A glutamate on one of the target's helices sits at the heart of this site, with nonpolar side chains beside it and several aspartates around the edges. The target is an AbiEi antitoxin, a transcriptional regulator of a type IV toxin-antitoxin system, from the Patescibacteria group.

Target sequence: MKYLNLRKLIEGNVFGVLDVVKLFPDEKPEAIRTQLYRLAKRGHIFPIKRGLYCFGKNKIDEFELAGKLYSPSYISLETALNFYGVIPDVPIAVRSVTPITTKKIETDLGDYYYLKIDRKLFFGFSQTPFAIAHKEKALLDYFYLRKVRKVTPEARLQLTDWDWKRYYEYAAVFPGWVRQIKLQ

The starting design is a 68-residue minibinder: MFEELGEALKSTRLGLSSMKRKMLMKAKSEEDKEAIEEFFEEEINPLLNAIEENIKAKREAEKREGKQ

Computed backbone of the complex, before any changes:
Amino acid sequence: MKYLNLRKLIEGNVFGVLDVVKLFPDEKPEAIRTQLYRLAKRGHIFPIKRGLYCFGKNKIDEFELAGKLYSPSYISLETALNFYGVIPDVPIAVRSVTPITTKKIETDLGDYYYLKIDRKLFFGFSQTPFAIAHKEKALLDYFYLRKVRKVTPEARLQLTDWDWKRYYEYAAVFPGWVRQIKLQ
Amino acid sequence: MFEELGEALKSTRLGLSSMKRKMLMKAKSEEDKEAIEEFFEEEINPLLNAIEENIKAKREAEKREGKQ
Repeated sequence: MKYLNLRKLIEGNVFGVLDVVKLFPDEKPEAIRTQLYRLAKRGHIFPIKRGLYCFGKNKIDEFELAGKLYSPSYISLETALNFYGVIPDVPIAVRSVTPITTKKIETDLGDYYYLKIDRKLFFGFSQTPFAIAHKEKALLDYFYLRKVRKVTPEARLQLTDWDWKRYYEYAAVFPGWVRQIKLQ
Repeated sequence: MFEELGEALKSTRLGLSSMKRKMLMKAKSEEDKEAIEEFFEEEINPLLNAIEENIKAKREAEKREGKQ
């Protein structure tokens, strides 16, 4: 595997060993690990942590990194809500959900939190350009996982261009107390 | 001392990332989007990375001198 072929086939800046294994099926995983180690020693790629690399340290996107640090997961909760403009406050950490186990990962680039959500509720997100909940799903995840029973004016929710059909379709999978929360 | 400054830098990175994304969503042309990406890649992110490295060096110096 040569650097130019790796660069051509990897679509983002951040990638793991497993991403490379999937793209080079004719190569043995141990050979891929050795080649990535050598590319890193030559300065063609940069290690972020064990088994995780990037092409450019100045190109690291916190949302792309979130999905690579702990998988499966998607950005949701306060982070996704801020991204869509539903809430004005920028969270101090990247907040994601996962069907596996609640986890905190601290890095020099920021802190990443993954809250466990029931597998039946692990839906309603896009994978590109990074794994993130649709805004209607992010709010339902927030209500459910933060145990929000009532929306108050202090929440300052901005529901611009809200897809109410999508919201209620997603809400139907959640417990009844989540569906009953009045947004207005 | 420098631990708290490191945490503040992490928060600053996320705030700047949020602003970049808002700028990209409001950009009127692909040229504007490319200029925004280039500004962050070439000017903002290198400064943040340099600040982070300086903070790490100060934290390591504190550990050697027992100042935490």

Binder helix 1 runs past that glutamate, target E62, and along the target's V90 to V94 stretch. Helix 2 meets the target loops carrying N58, K59 and D108. All structures here, and all calls on whether an edit helps, hurts or changes nothing, come from computation rather than measurement. Each trial edits the working design, meaning the best design so far, and is compared with it.

Trial 1 pairs S11→E with E41→Q, a change predicted to be affinity-neutral. On helix 1, binder S11 only grazes target I92, and the longer glutamate rests against it. On helix 2, glutamine at 41 still lies against target K59 but cannot form the salt bridge that glutamate makes. Either both differences matter little or they cancel, and neither edit is kept.

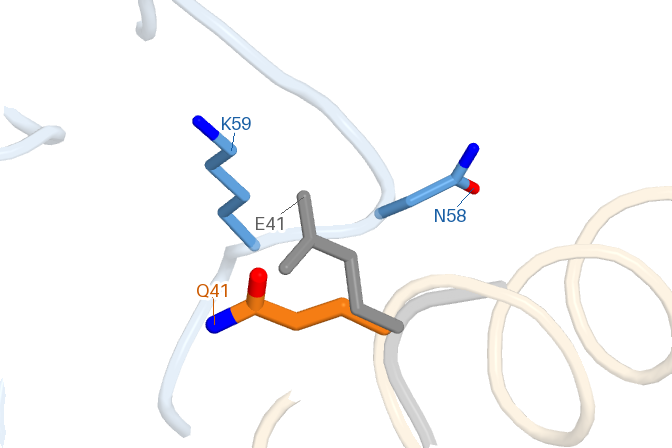
Binder E41→Q beside target N58 and K59, with the old side chain in gray, the new one in orange and target residues in blue. The close-ups each come from a single predicted structure, whose polar contacts are dashed; the text goes by what most predictions agree on, which may be fewer bonds.

In trial 2, the computed verdict on S11→T is unchanged binding. Threonine adds a methyl group, yet it makes no lasting contact with the target, where serine brushes I92. That light touch appears to be worth little. The working design keeps S11.

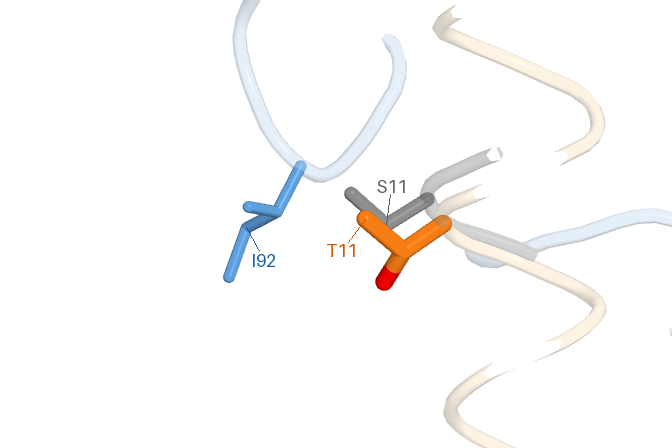
Binder S11→T beside target I92.

Swapping in K10→Q in trial 3 is expected to leave a weaker binder. K10, on helix 1, forms a salt bridge with target D111, donates a hydrogen bond to the backbone of target T107, and lies against D108 and G110 in the nearby loop. The glutamine variant cannot be placed reliably on the target, so its contacts are unknown. A shorter, uncharged side chain plausibly serves this acidic loop less well, and K10 stays.

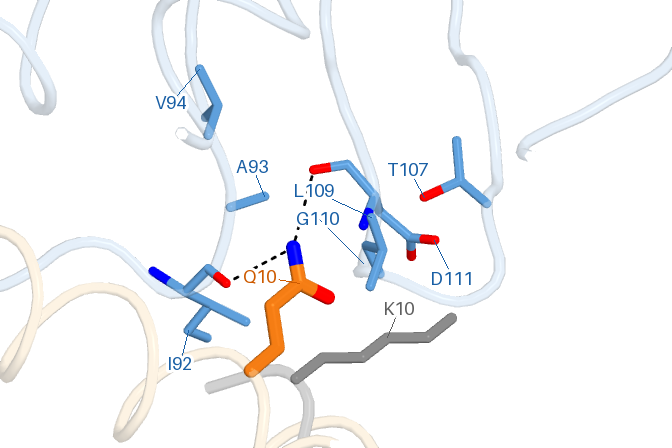
Binder K10→Q among target residues including T107, L109, G110 and D111.

In trial 4, E7→Q boosts predicted binding. Binder E7, near the start of helix 1, holds its negative charge close to that of target D111. Glutamine is about the same size but neutral, and it only skims D111. With no new bond in sight, the gain probably comes from relieving repulsion. Q7 enters the working design.

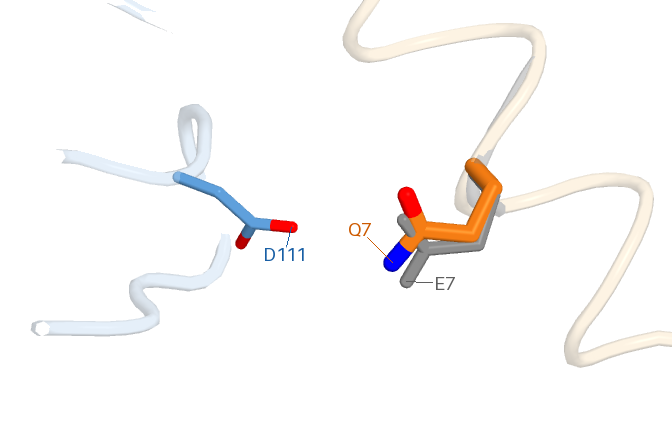
Binder E7→Q beside target D111.

The S17→A variant of trial 5 is expected to bind on par with the working design. Binder S17, on helix 1, hydrogen bonds to target E62, while alanine has no hydroxyl and hardly reaches it. The bond may do little more than repay the cost of taking both polar groups away from water, and alanine suits a helix well. The edit is not carried forward from this trial.

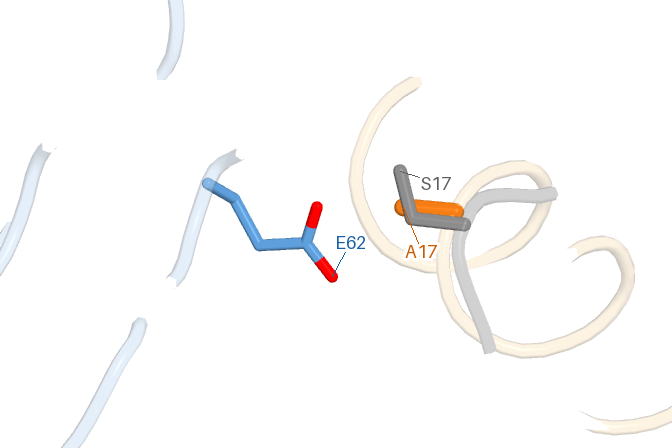
Binder S17→A beside target E62.

With N45→Y and P46→H made together in trial 6, modelled binding is essentially untouched. Both helix 2 positions start out against target N58, with binder N45 also hydrogen bonding to its backbone. Tyrosine keeps the contact without the bond, and histidine makes only glancing contact. Binder N49 also loses its hydrogen bond to N58, while binder E41 gains a backbone hydrogen bond with that residue. The loop seems to accept more than one arrangement, and neither edit is kept.

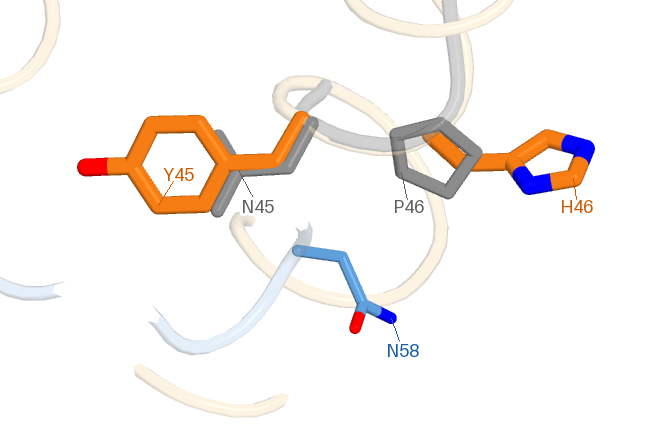
Binder N45→Y and P46→H beside target N58.

Trial 7 makes E52→L, which is computed to be an affinity-enhancing change. Binder E52, on helix 2, presses against target D108, putting like charges side by side. Leucine keeps the contact and drops the charge. As at position 7, reduced repulsion is the likely cause, and the gain comes even though binder L14 slips away from target V94. L52 joins Q7 in the working design.

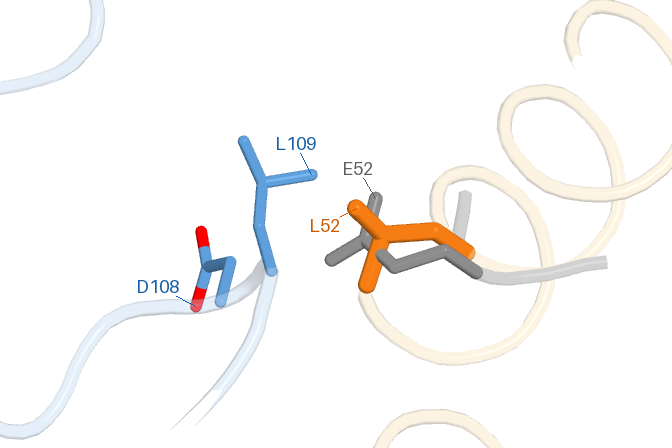
Binder E52→L beside target D108 and L109.

Trial 8 repeats S17→A on the updated working design, and the predicted verdict is again unchanged binding. The hydrogen bond to target E62 disappears as before, and this time binder L14 regains contact with target V94. The serine hydroxyl looks dispensable in both backgrounds. The working design stays as it is.

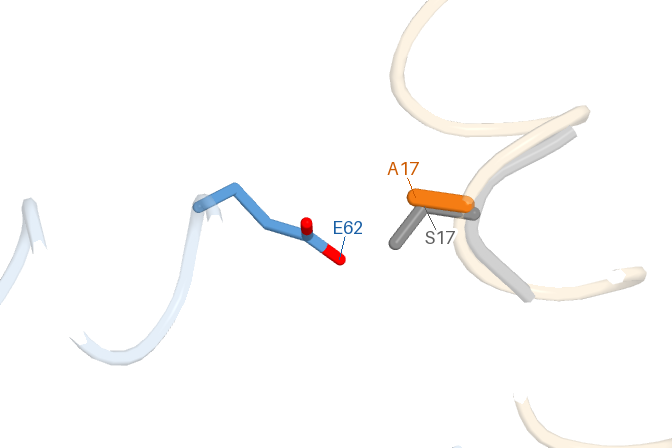
Binder S17→A, shown with target E62.

Swapping in E34→K in trial 9 leaves what is predicted to be an equally good binder. This helix 2 position makes no sustained contact with the target as either glutamate or lysine. Removing negative charge therefore seems to help where it faces a target carboxylate, rather than anywhere on the binder. E34 is retained.

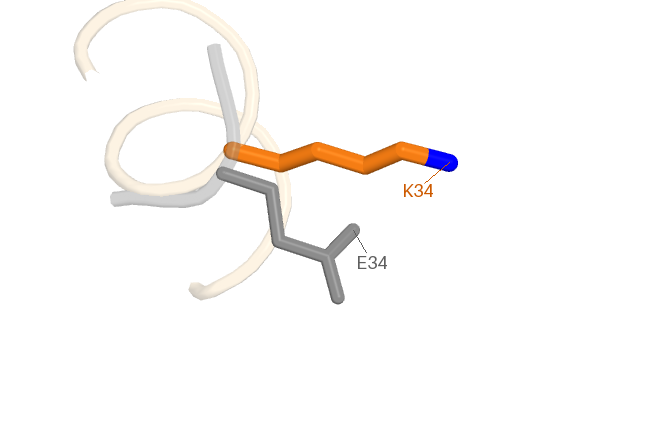
Binder E34→K, with no target residue near enough to draw.

In trial 10, K26→Q does not alter computed binding. Position 26 lies late in helix 1, and neither side chain engages the target, so losing the positive charge breaks no interaction across the interface. The edit is dropped.

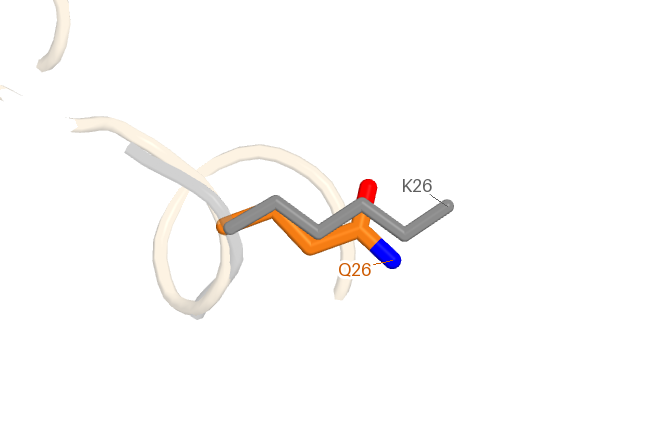
Binder K26→Q, with no target residue within drawing range.

The L14→R variant of trial 11 is predicted to bind about as well as the working design. Binder L14, midway along helix 1, nestles against target E62, I92 and A93. Arginine gives up A93, reaches target V90 and V94, forms a salt bridge with E62 and hydrogen bonds to the backbone of target P91. Binder S17 also settles against target E62. The richer contacts bring no clear gain, perhaps because partly burying a charged group costs as much as they return. L14 stays.

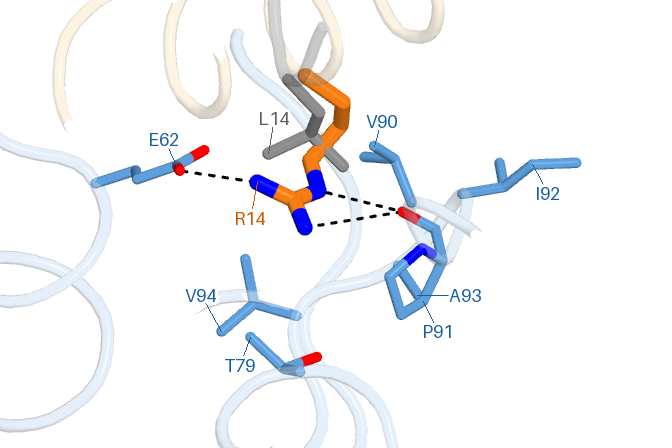
Binder L14→R among target E62, T79 and V90 to V94.

When the binder's own residue 62 is edited in trial 12, E62→K, predicted binding is unaffected. This residue shares its name with target E62 only by coincidence. It sits toward the end of helix 2 and holds no contact with the target in either form, which likely explains why reversing its charge does so little. The edit is not kept.

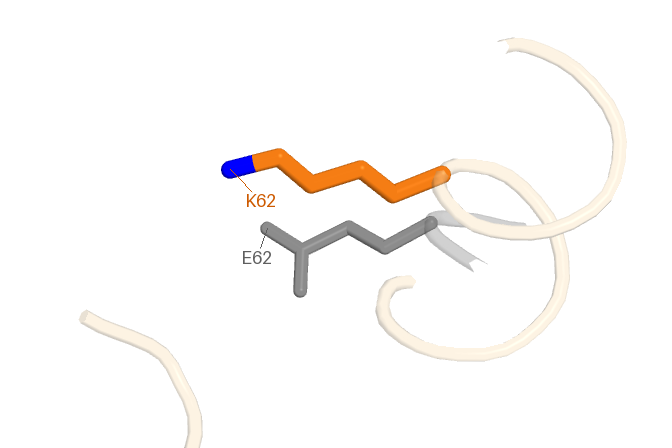
Binder E62→K, with no target residue close enough to show.

Trial 13 combines Q7→M with L14→D, and the pair is predicted to reduce affinity sharply. No dependable model of the complex emerges, so only the old contacts offer clues: binder Q7 skims target D111, and binder L14 sits against target E62, I92 and A93. Aspartate at 14 would remove nonpolar contact and set a negative charge beside target E62. That is a plausible cause, but neither edit is tested alone, so the loss belongs to the pair. Both are discarded.

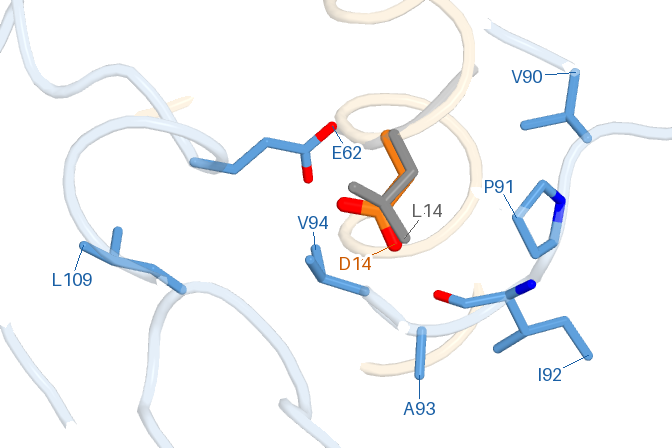
Binder L14→D among target E62, V90 to V94 and L109.

In trial 14, the modelled verdict on Q7→K with S29→A is unchanged binding. Lysine at 7 could in principle pair with target D111, but it forms no stable contact, and glutamine's faint one is lost. Binder residue 29, in a loop, stays off the target before and after. This suggests that position 7 mainly needs to avoid a negative charge. Neither edit is adopted.

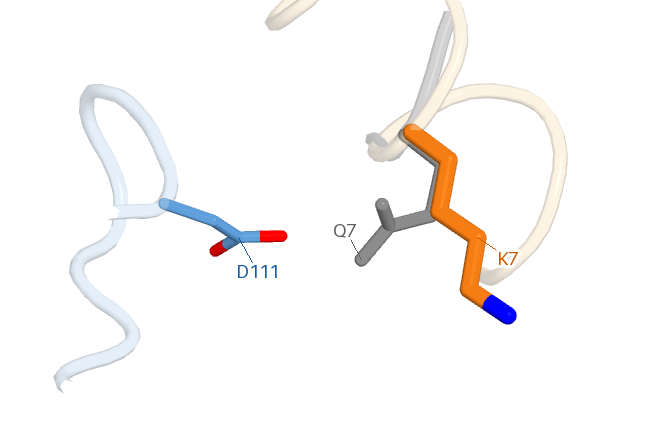
Binder Q7→K beside target D111.

Swapping in R21→I in trial 15 is predicted to make a weaker binder. R21, on helix 1, lies against target F63 and F83 and forms a salt bridge with target D61. Isoleucine keeps those rings and adds target F130, but loses the salt bridge. The helix's other contacts shift too: binder L14 trades target E62 and I92 for F63 and P91, binder S17 loses its hydrogen bond to target E62, and binder R13 gains a salt bridge to it. Arginine probably fits because it serves the aromatic and acidic parts of this patch at once, and it stays.

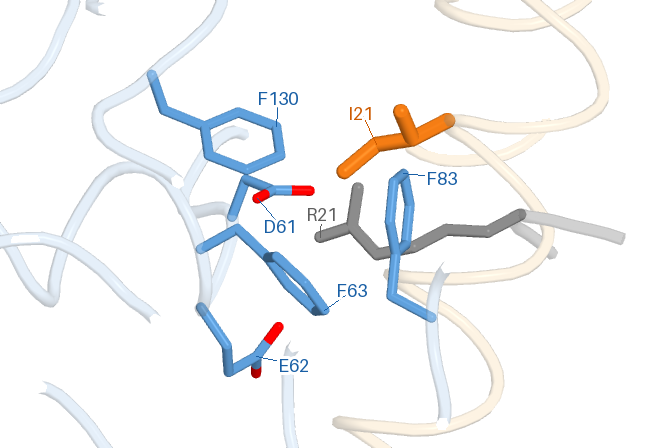
Binder R21→I among target D61, E62, F63, F83 and F130.

In trial 16, G15→Q together with S17→A boosts computed binding. On helix 1, binder G15 scarcely meets target V90, whereas glutamine lays a side chain against it and should also favor the helix more than glycine does. A17 gives up the hydrogen bond to target E62, and binder L14 regains target V94. Those last changes also occur with S17→A alone in trial 8, on the same working design and without benefit, so Q15 is the likely source of the gain, at least alongside A17. Both edits are kept.

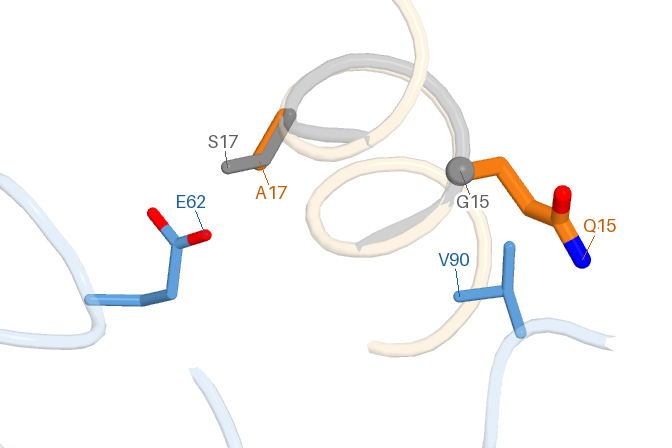
Binder G15→Q and S17→A with target V90 and E62.

The best design overall carries E7→Q, G15→Q, S17→A and E52→L. It is predicted to bind far better than the starting design, and its interface is modelled with confidence.

Final sequence: MFEELGQALKSTRLQLASMKRKMLMKAKSEEDKEAIEEFFEEEINPLLNAILENIKAKREAEKREGKQ

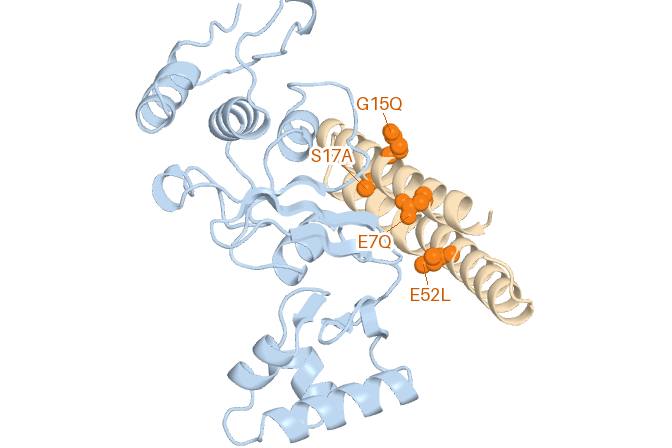
The whole final complex, with the target in pale blue, the binder in pale orange and the side chains that differ from the start as orange spheres.

The predictions favor a binder that holds this target with long, positively charged side chains on helix 1. Binder K10 engages target D111 and the T107 backbone, while R21 in the final design pairs with target D61 and E62 and covers F63, F83 and F130. Between them, binder position 14 suits a side chain with enough aliphatic length to lie against target I92 and its neighbors, with leucine and arginine faring alike. Glutamine appears preferable to glycine at 15, facing target V90, and 17 can be serine or alanine.

Binder R13, S18 and K56 also contribute contacts, with target L109, N82 and D108 respectively, though no trial edits them. The helix 2 contacts with target N58 and K59 tolerate the edits tried, and charge changes away from the interface make no clear difference. The predictions argue against acidic residues at binder 7 and 52, facing target D111 and D108, where neutral glutamine and leucine do better. They also argue against giving up the basic side chain at 10 or 21 and, less certainly, against aspartate at 14.